Notebook: a nanobody against a Pseudomonas NIPSNAP family protein

The target is a NIPSNAP family protein from an unclassified Pseudomonas; the sequence used may be one domain of it. The binder is a nanobody, numbered sequentially along its chain. Structures and outcomes alike are computed, not measured: each call on binding comes from modelled complexes and how their interfaces score.

Target sequence: MITCHLKYQIDPYQIEAFEHYSKLWIGIVNRMGGTHHGYFLPAEGASNVAYCLFSFPSLSDYERYRKESETDPECISTFALAQEKRFIVSSERTFLRPVLD

Starting design: QVQLQESGGGLVQAGGSLRLSCAASGSISSFPYTGWYRQAPGKEREFVATIFSSGTTVYADSVKGRFTISRDNAKNTVYLQMNSLKPEDTAVYYCAVSEYSDGPSYSSYSYWGQGTQVTVSS

In silico complex, binder last:
């Protein structure tokens, strides 16, 4: 199992748009063979940083998910939403080995 | 490392057409997606169109039905055919490529061109 950690720099004036985006991707990852662990939005501290975590059984399963997302209608519409609204300024992706239990 | 060079900009009357080209120094087919952005004076850079390695295309609402993005892998070139141009399409147009598609985050582009000016007169 491999876990993807994403750290987002977001537009603090568009938190509601980012939250909507987050809910869409939670559903997408879960139906496309992953397990989404949630998005974590600002509560106290920095107003422009958010995180998410999701896992796939392997990096090859993650790669298959990425390629399939290029033709999935929901992924495409969610991509277009982020491009139009521009609530994500930047992101940093790290793959981690999970320790559970 | 890849270098991107836009061309095909210029002055055109409203209702006219232009075709922009973006030539890459490396293989453009190795990038999961390639896109066009534009920036008008005093405004932020905005999304215009994306083409994925699969051939799937995505457009901003403001250009849908008027603009067409396409790719010629043999020539390492991406095109933007712009029809029914309006004065509000006046901007510097940039092409960009991404090295990898990152699931929940498609906002990152790895390399950008220098830009080509498009001016649409009324």
């Amino acid at each position: 199992m491999i876990t993807c950690h994403l750290k987002y720099q977001i537009d603090p004036y568009q938190i509601e748009a980012f939250e909507h985006y987050s809910k869409l991707w939670i559903g997408i990852v879960n139906r496309m063979g992953g397990t989404h662990h949630g998005y974590f939005l600002p509560a106290e501290g920095a107003s422009n940083v958010a995180y998410c975590l999701f896992s796939f059984p392997s990096l090859s399963d993650y790669e298959r998910y990425r390629k399939e997302s290029e033709t999935d209608p929901e992924c495409i519409s969610t991509f277009a939403l982020a491009q139009e609204k521009r609530f994500i300024v930047s992101s940093e992706r790290t793959f981690l080995r999970p320790v559970l239990d | 490392q890849v270098q991107l060079q836009e061309s095909g900009g210029g002055l055109v009357q409203a209702g006219g057409s232009l075709r922009l080209s973006c030539a890459a120094s490396g293989s453009i087919s190795s990038f999961p997606y390639t896109g066009w952005y534009r920036q008008a004076p005093g405004k932020e850079r905005e999304f215009v169109a994306t083409i994925f390695s699969s051939g799937t295309t995505v457009y901003a609402d403001s250009v849908k039905g008027r603009f067409t993005i396409s790719r010629d892998n043999a020539k390492n070139t991406v095109y933007l055919q712009m029809n029914s141009l309006k004065p509000e399409d006046t901007a510097v147009y940039y092409c960009a490529v991404s090295e990898y598609s990152d699931g929940p985050s498609y906002s990152s582009y790895s390399y950008w061109g220098q830009g080509t000016q498009v001016t649409v007169s009324s």

In the starting model, CDR1 and CDR2 face the target's helices. Binder residues Tyr33, Thr50 and Phe52 lie against the target's Phe79, while Ser53, Ser54 and Thr56 hydrogen-bond to its Glu70. CDR3 reaches toward the strands: Asp102 forms a salt bridge with the target's Arg93, and Pro104 sits among Leu6, Trp25 and Phe54. Framework residue Tyr37 hydrogen-bonds to the target's Gln83. This design is the first lead.

1. The first variant carries tyrosine 33 to methionine, in CDR1. Tyr33 rests against the target's Phe79. With tyrosine 33 to methionine in place, the binder is predicted to outperform the current lead, and it becomes the new lead. Met33 still covers Phe79. Elsewhere, binder Ser108 gains a hydrogen bond to the target's Ser91, and Ser105 loses its contact with Tyr8. Methionine is flexible and nonpolar, which may suit an aromatic neighbor, though the contacts explain little of the gain.

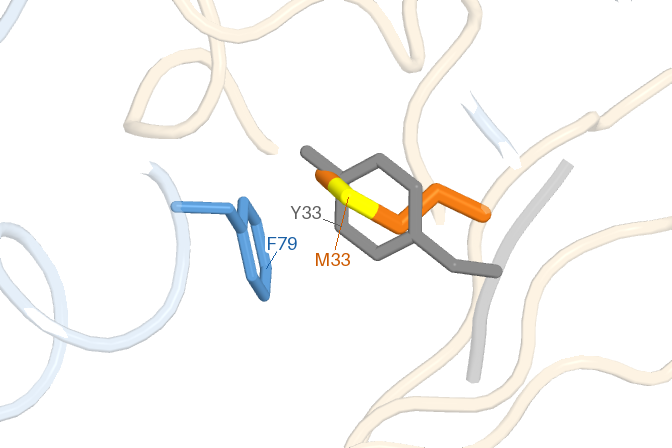
Close-up of tyrosine 33 to methionine, with the old side chain in gray, the new one in orange and the target's Phe79 in blue. In every panel, a dashed line is a polar contact in that particular model; the description keeps to bonds found in a majority of the models.

2. The next substitution is serine 101 to isoleucine, in CDR3. Ser101 sits against the target's Glu70. For serine 101 to isoleucine, the model expects binding to fall, so the lead stays as it was. Ile101 makes a backbone hydrogen bond to Glu70 and touches Phe79, but binder Ser53 and Thr56 lose their hydrogen bonds to Glu70, and Tyr100 loses Arg93. The bulky, nonpolar side chain probably disturbs its polar surroundings.

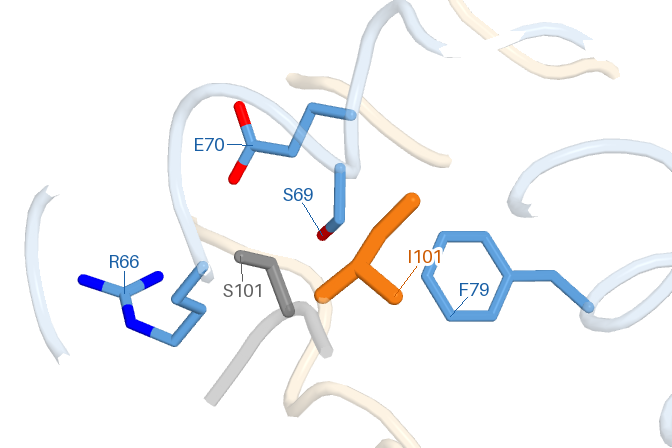
Close-up of serine 101 to isoleucine, with the target's Arg66, Ser69, Glu70 and Phe79.

3. This variant pairs two CDR2 substitutions, phenylalanine 52 to leucine and threonine 56 to serine. Phe52 lies over the target's Glu70 and Phe79; Thr56 hydrogen-bonds to the backbone of Glu70 and touches Ile76. Think of phenylalanine 52 to leucine with threonine 56 to serine as a large predicted downgrade to binding; the lead is kept. The model places neither new side chain reliably, so no new contacts can be read. Both replacements are smaller, and lost nonpolar surface may contribute, but the pair cannot be separated.

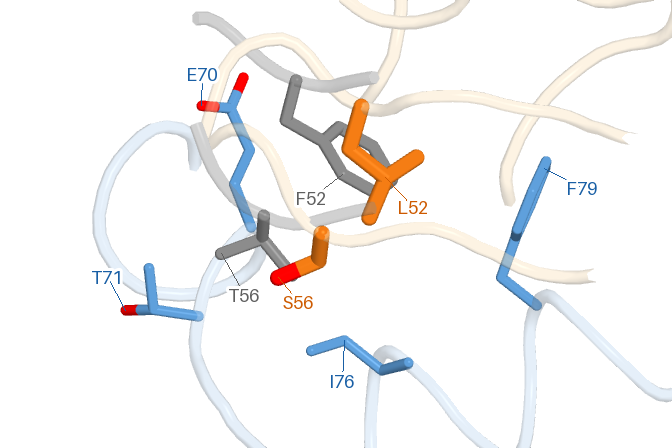
Close-up of phenylalanine 52 to leucine and threonine 56 to serine, with the target's Glu70, Thr71, Ile76 and Phe79.

4. Two CDR3 substitutions arrive together: serine 101 to glycine and serine 105 to aspartate. Ser101 touches the target's Glu70, and Ser105 has only marginal contact with Ser91. As for serine 101 to glycine with serine 105 to aspartate, the binder ends up binding better by prediction, and the pair is carried forward. Gly101 makes backbone hydrogen bonds to Tyr62 and Arg93. Asp105 hydrogen-bonds to Tyr65 through its side chain and to Tyr21 through its backbone, and lies against Trp25. Aspartate's polar group likely suits the tyrosine, but credit stays shared.

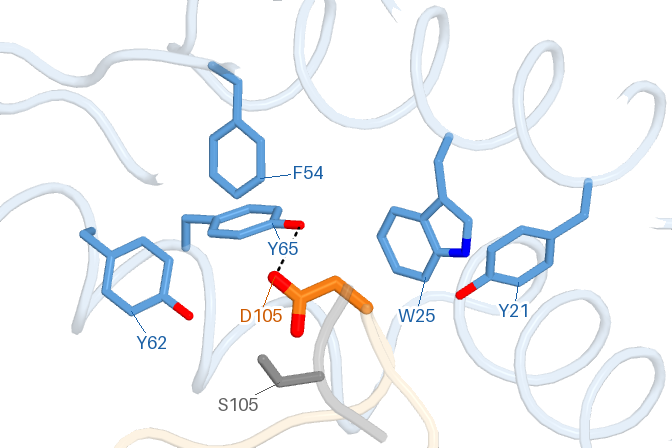
Close-up of serine 105 to aspartate, the old binder laid onto the new pose, with the target's Tyr21, Trp25, Phe54, Tyr62 and Tyr65.

5. Here threonine 50 to valine, in CDR2, joins glycine 101 to proline, in CDR3. Thr50 rests on the target's Phe79; Gly101 holds its backbone hydrogen bonds to Tyr62 and Arg93. Following threonine 50 to valine with glycine 101 to proline, the binder–target complex shows impaired binding in the model, and the lead is unchanged. Val50 still rests on Phe79, whereas Pro101 keeps only loose contact near Tyr62, Arg66 and Arg93. Proline's rigidity may cost the hydrogen bonds, though the two edits are not tested apart.

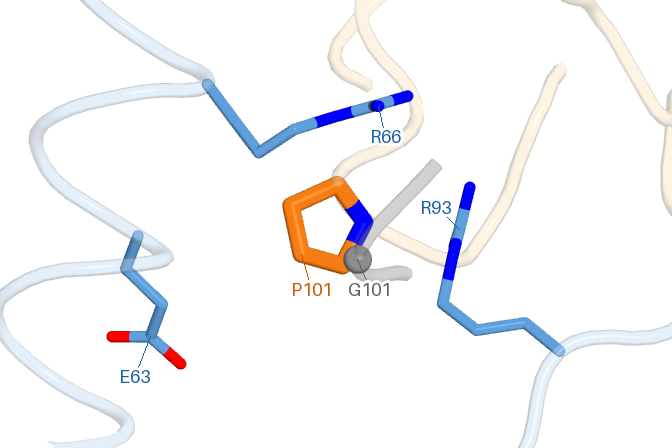
Close-up of glycine 101 to proline, with the target's Glu63, Arg66 and Arg93.

6. A single substitution follows at the same CDR3 position, glycine 101 to valine. Gly101 is still hydrogen-bonded through its backbone to the target's Tyr62 and Arg93. The glycine 101 to valine variant should bind the target much less tightly than the current lead, which is retained. Val101 only grazes Tyr62 and Arg66, and both backbone hydrogen bonds are gone. Binder Phe52 also loses Ile76, and Tyr106 loses Arg93. The added side chain probably crowds a spot where glycine fits.

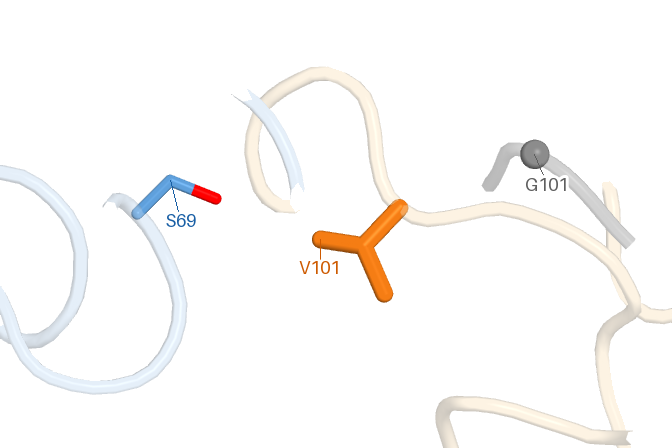
Close-up of glycine 101 to valine, the old binder laid onto the new pose, with the target's Ser69.

7. This variant combines valine 58 to isoleucine, in CDR2, with tyrosine 106 to histidine, in CDR3. Val58 touches the target's Ile76, Phe79 and Ala80. Tyr106 lies against Leu6, Ser91 and Arg93 and hydrogen-bonds to Arg93. With valine 58 to isoleucine and tyrosine 106 to histidine in place, the binder is predicted to underperform the current lead by a wide margin, and the lead stands. Ile58 keeps all its predecessor's contacts, while His106 keeps only Ser91. Histidine's smaller ring may cover less of the target, but the test does not isolate it.

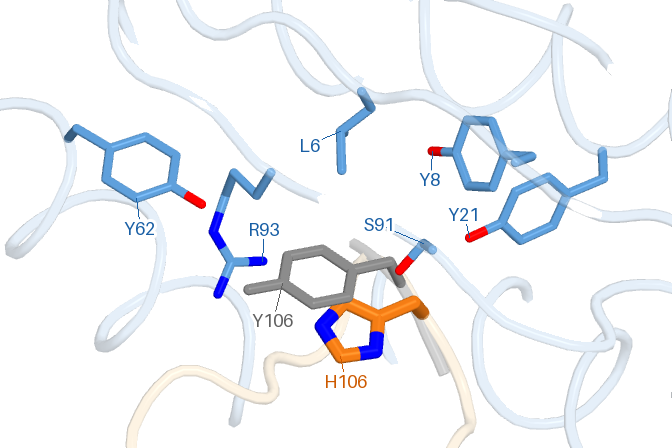
Close-up of tyrosine 106 to histidine, with the target's Leu6, Tyr8, Tyr21, Tyr62, Ser91 and Arg93.

8. Threonine 56 to leucine, in CDR2, is tried with serine 108 to proline, in CDR3. Thr56 hydrogen-bonds to the backbone of the target's Glu70 and touches Ile76; Ser108 is only lightly in contact with Ser91. For threonine 56 to leucine with serine 108 to proline, the model expects binding to fall sharply, and the lead remains. Neither new residue is positioned reliably. Leucine's side chain cannot hydrogen-bond, a plausible part of the loss, but proline 108 may matter too.

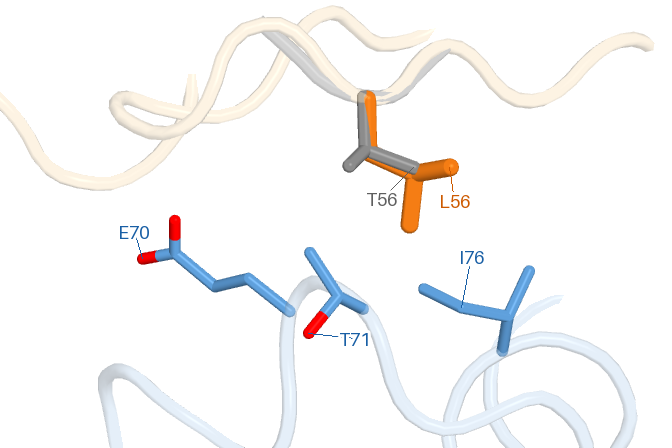
Close-up of threonine 56 to leucine, the variant laid onto the earlier design's pose, with the target's Glu70, Thr71 and Ile76.

9. Proline 32 to alanine, in CDR1, comes with phenylalanine 52 to leucine, in CDR2. Pro32 skims the target's Arg66 and Glu70; Phe52 covers Glu70, Ile76 and Phe79. Think of proline 32 to alanine with phenylalanine 52 to leucine as a large downgrade to predicted binding; the lead does not change. Ala32 has no steady contact, and Leu52 keeps Glu70 and Phe79 but loses Ile76. Both new side chains are smaller, which may leave the helix surface less covered.

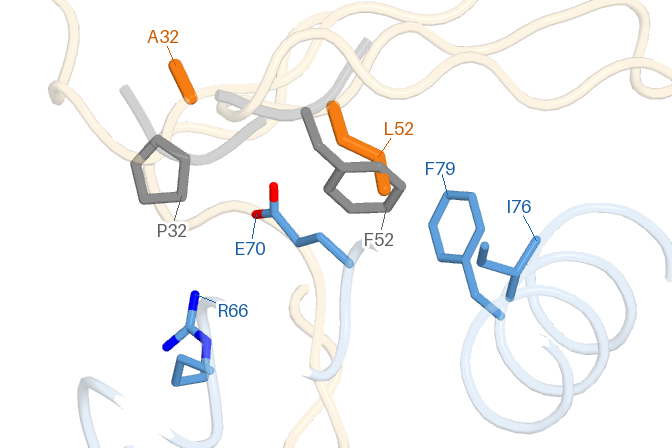
Close-up of phenylalanine 52 to leucine and proline 32 to alanine, with the target's Arg66, Glu70, Ile76 and Phe79.

10. Proline 32 to alanine returns, now with glycine 101 to isoleucine in CDR3. Pro32 skims the target's Arg66 and Glu70, and Gly101 makes its backbone hydrogen bonds to Tyr62 and Arg93. As for proline 32 to alanine with glycine 101 to isoleucine, the binder ends up binding far worse in the prediction, and the lead is kept. Ala32 again lacks steady contact. Ile101 shifts its backbone hydrogen bond to Arg66, and Pro104 loses Glu70 and Phe79. Isoleucine's bulk may displace the loop, though alanine 32 shares the uncertainty.

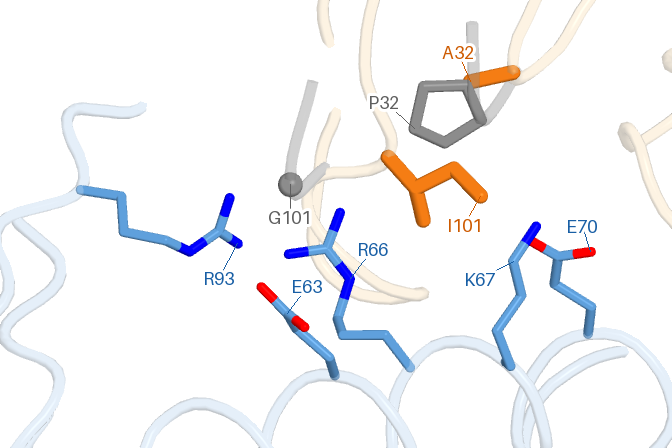
Close-up of glycine 101 to isoleucine and proline 32 to alanine, with the target's Glu63, Arg66, Lys67, Glu70 and Arg93.

11. Serine 54 to asparagine, in CDR2, is paired with serine 107 to aspartate, in CDR3. Ser54 hydrogen-bonds to the target's Glu70 through both side chain and backbone; Ser107 has slight contact with Phe79, Ala82 and Gln83. Following serine 54 to asparagine with serine 107 to aspartate, the binder–target complex shows impaired binding by prediction, and the lead stays. The whole pose shifts. Asn54 now meets Ile76 instead of Glu70, Asp107 only brushes Val89, and Met33 and Thr50 leave Phe79. Losing the polar contacts to Glu70 may contribute.

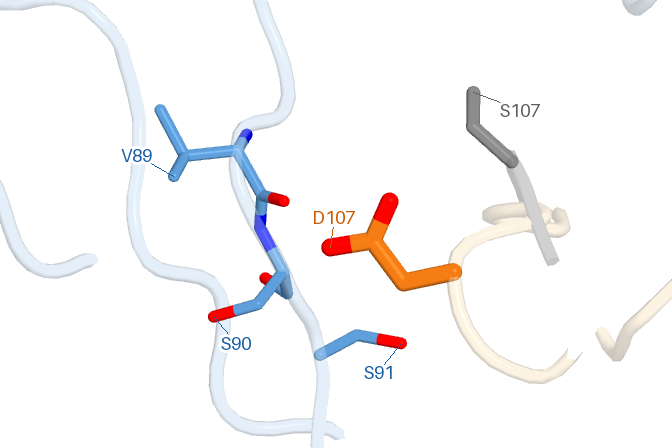
Close-up of serine 107 to aspartate, the old binder laid onto the new pose, with the target's Val89, Ser90 and Ser91.

12. Serine 54 to asparagine is now tested alone. Ser54 has the same hydrogen bonds to the target's Glu70. The serine 54 to asparagine variant should bind the target far less tightly than the current lead, which holds its place. The same pose shift appears, with Asn54 against Ile76 and Phe79 abandoned by Met33 and Thr50. This substitution is therefore enough for a large predicted loss by itself. Asparagine is also polar, so its greater size is the likelier problem.

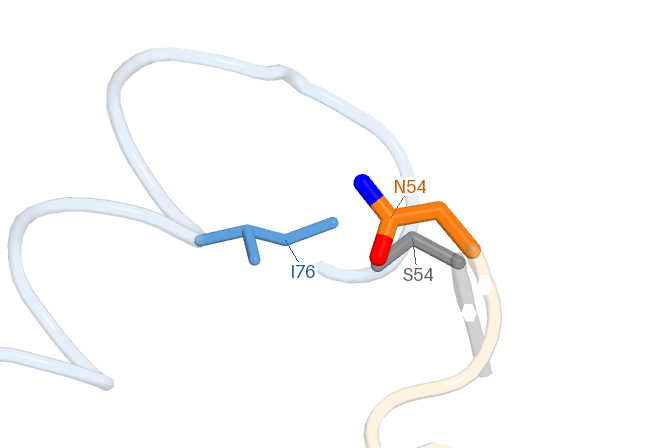
Close-up of serine 54 to asparagine, the old binder laid onto the new pose, with the target's Ile76.

13. Phenylalanine 52 to serine, in CDR2, is joined by tyrosine 109 to histidine, in CDR3. Phe52 covers the target's Glu70, Ile76 and Phe79, while Tyr109 lies at the margin of Phe79 and Gln83. With phenylalanine 52 to serine and tyrosine 109 to histidine in place, the binder is predicted to fall well short of the current lead, which is kept. Neither new side chain is modelled reliably. Serine is small and polar, a poor substitute for an aromatic ring on a nonpolar patch, but the effects remain joined.

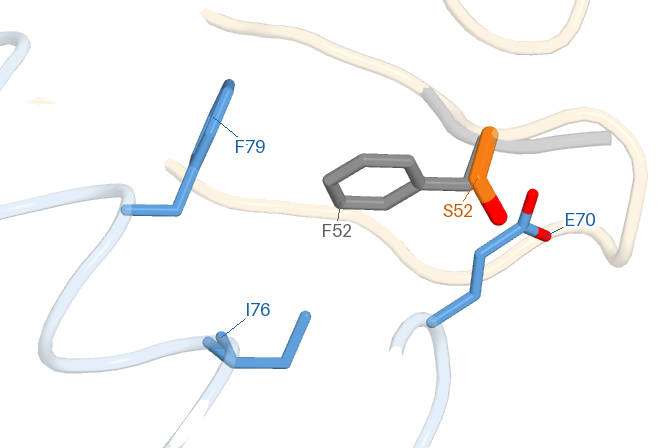
Close-up of phenylalanine 52 to serine, the variant laid onto the earlier design's pose, with the target's Glu70, Ile76 and Phe79.

14. Two neighboring CDR3 substitutions come next, serine 107 to asparagine and serine 108 to aspartate. Ser107 lightly contacts the target's Phe79, Ala82 and Gln83; Ser108 does the same with Ser91. For serine 107 to asparagine with serine 108 to aspartate, the model expects binding to rise, and the pair enters the lead. Asn107 hydrogen-bonds to Tyr21 through its side chain and to Gln83 through its backbone, and touches Ile88. Asp108 hydrogen-bonds to Ser91's side chain and backbone and lies against Ser90. Longer polar side chains probably reach these partners better than serine does.

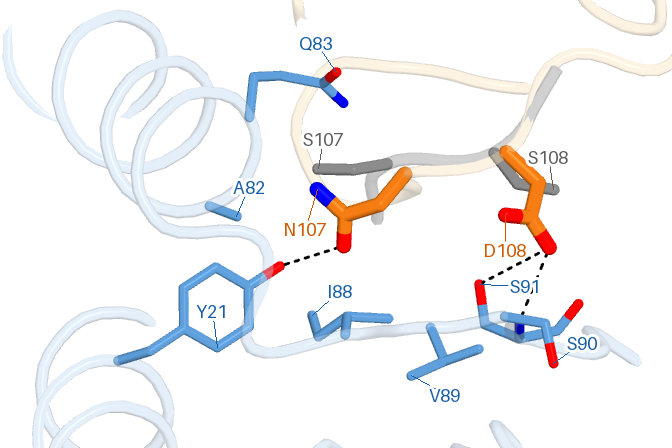
Close-up of serine 107 to asparagine and serine 108 to aspartate, with the target's Tyr21, Ala82, Gln83, Ile88, Val89, Ser90 and Ser91.

15. Aspartate 105 to glutamate, in CDR3, lengthens a side chain without changing its charge. Asp105 lies against the target's Trp25 and Tyr65 and hydrogen-bonds to Tyr65. Think of aspartate 105 to glutamate as a predicted downgrade to binding; the lead is unchanged. Glu105 keeps those contacts and adds Phe54 and a hydrogen bond to Tyr62. Elsewhere, Tyr37 loses its packing against Gln83 and Val58 loses Ile76. The local contacts do not explain the drop; the extra length may simply fit less well.

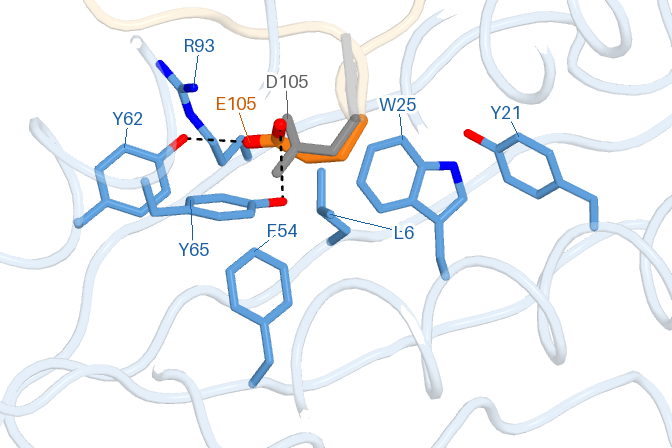
Close-up of aspartate 105 to glutamate, with the target's Leu6, Tyr21, Trp25, Phe54, Tyr62, Tyr65 and Arg93.

16. Aspartate 108 to glycine, in CDR3, removes a side chain. Asp108 hydrogen-bonds to the side chain and backbone of the target's Ser91 and touches Ser90. As for aspartate 108 to glycine, the binder ends up binding worse by prediction, and the lead remains. Gly108 has only faint contact with Ser91. Without a side chain, glycine cannot replace those hydrogen bonds, the likely reason for the loss.

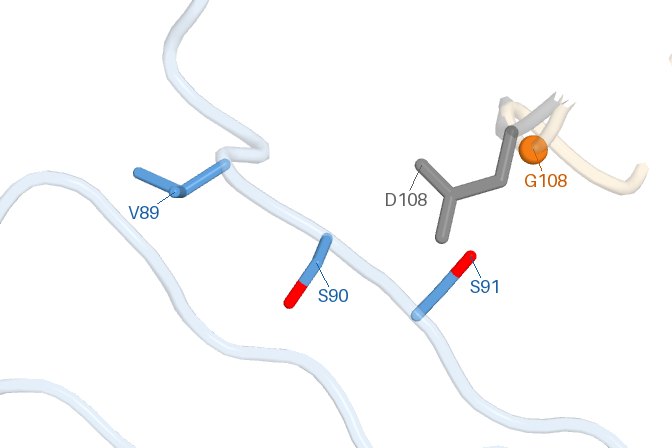
Close-up of aspartate 108 to glycine, with the target's Val89, Ser90 and Ser91.

17. Phenylalanine 52 to tyrosine, in CDR2, is combined with aspartate 102 to asparagine, in CDR3. Phe52 covers the target's Glu70, Ile76 and Phe79, and Asp102 holds a salt bridge with Arg93. Following phenylalanine 52 to tyrosine with aspartate 102 to asparagine, the binder–target complex shows severely impaired binding in the model, and the lead is not replaced. The pose shifts: Tyr52 keeps only Ile76, and Asn102 turns to Ser69 and Phe79. Uncharged asparagine cannot form the salt bridge, a likely factor, but tyrosine 52 may share the blame.

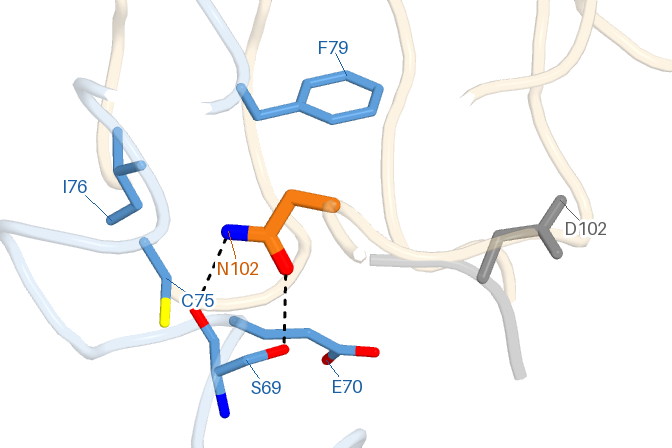
Close-up of aspartate 102 to asparagine, the old binder laid onto the new pose, with the target's Ser69, Glu70, Cys75, Ile76 and Phe79.

The overall best is the variant from paragraph 14, carrying methionine 33, glycine 101, aspartate 105, asparagine 107 and aspartate 108. It is predicted to bind far better than the starting design.

Final design: QVQLQESGGGLVQAGGSLRLSCAASGSISSFPMTGWYRQAPGKEREFVATIFSSGTTVYADSVKGRFTISRDNAKNTVYLQMNSLKPEDTAVYYCAVSEYGDGPDYNDYSYWGQGTQVTVSS

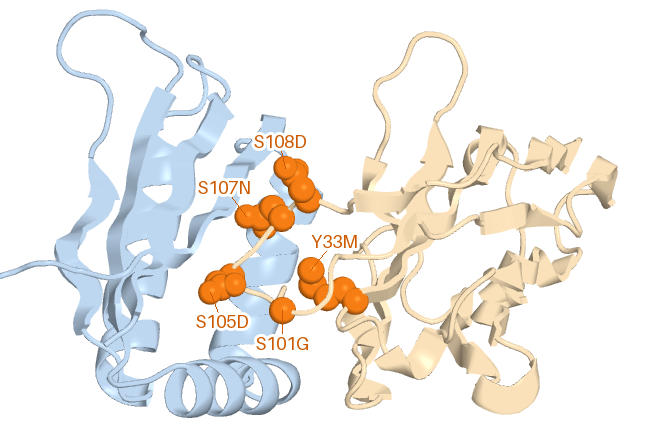
The whole final complex, with the target in pale blue, the binder in pale orange and the side chains that differ from the start as orange spheres.

What this target wants from a binder

The predictions favor a nonpolar patch over the target's Phe79 and Ile76, bordered by hydrogen bonds to Glu70. Methionine does better than tyrosine at binder position 33. Phenylalanine looks best kept at 52: leucine, serine and tyrosine all accompany large losses, though always beside another edit. Serine 54 should stay small, since asparagine alone is costly. Threonine 56 appears useful, but its replacements were tested only in pairs.

In CDR3, the predictions favor glycine at 101. Valine alone is costly there, proline and isoleucine fare poorly in pairs, and isoleucine was already worse than serine. Aspartate at 105 is preferred to the longer glutamate beside Trp25 and Tyr65, and aspartate at 108 to glycine beside Ser91. Asparagine 107 helps only as part of a pair, so its own share is unknown. An acidic residue at 102, facing Arg93, and tyrosine at 106 also look worth keeping, with the same caution about paired edits.

What to avoid, on these predictions, is bulk at 101 or 54, and the loss of hydrogen-bonding side chains where the target offers polar partners. More contacts alone are no guarantee, as glutamate 105 shows.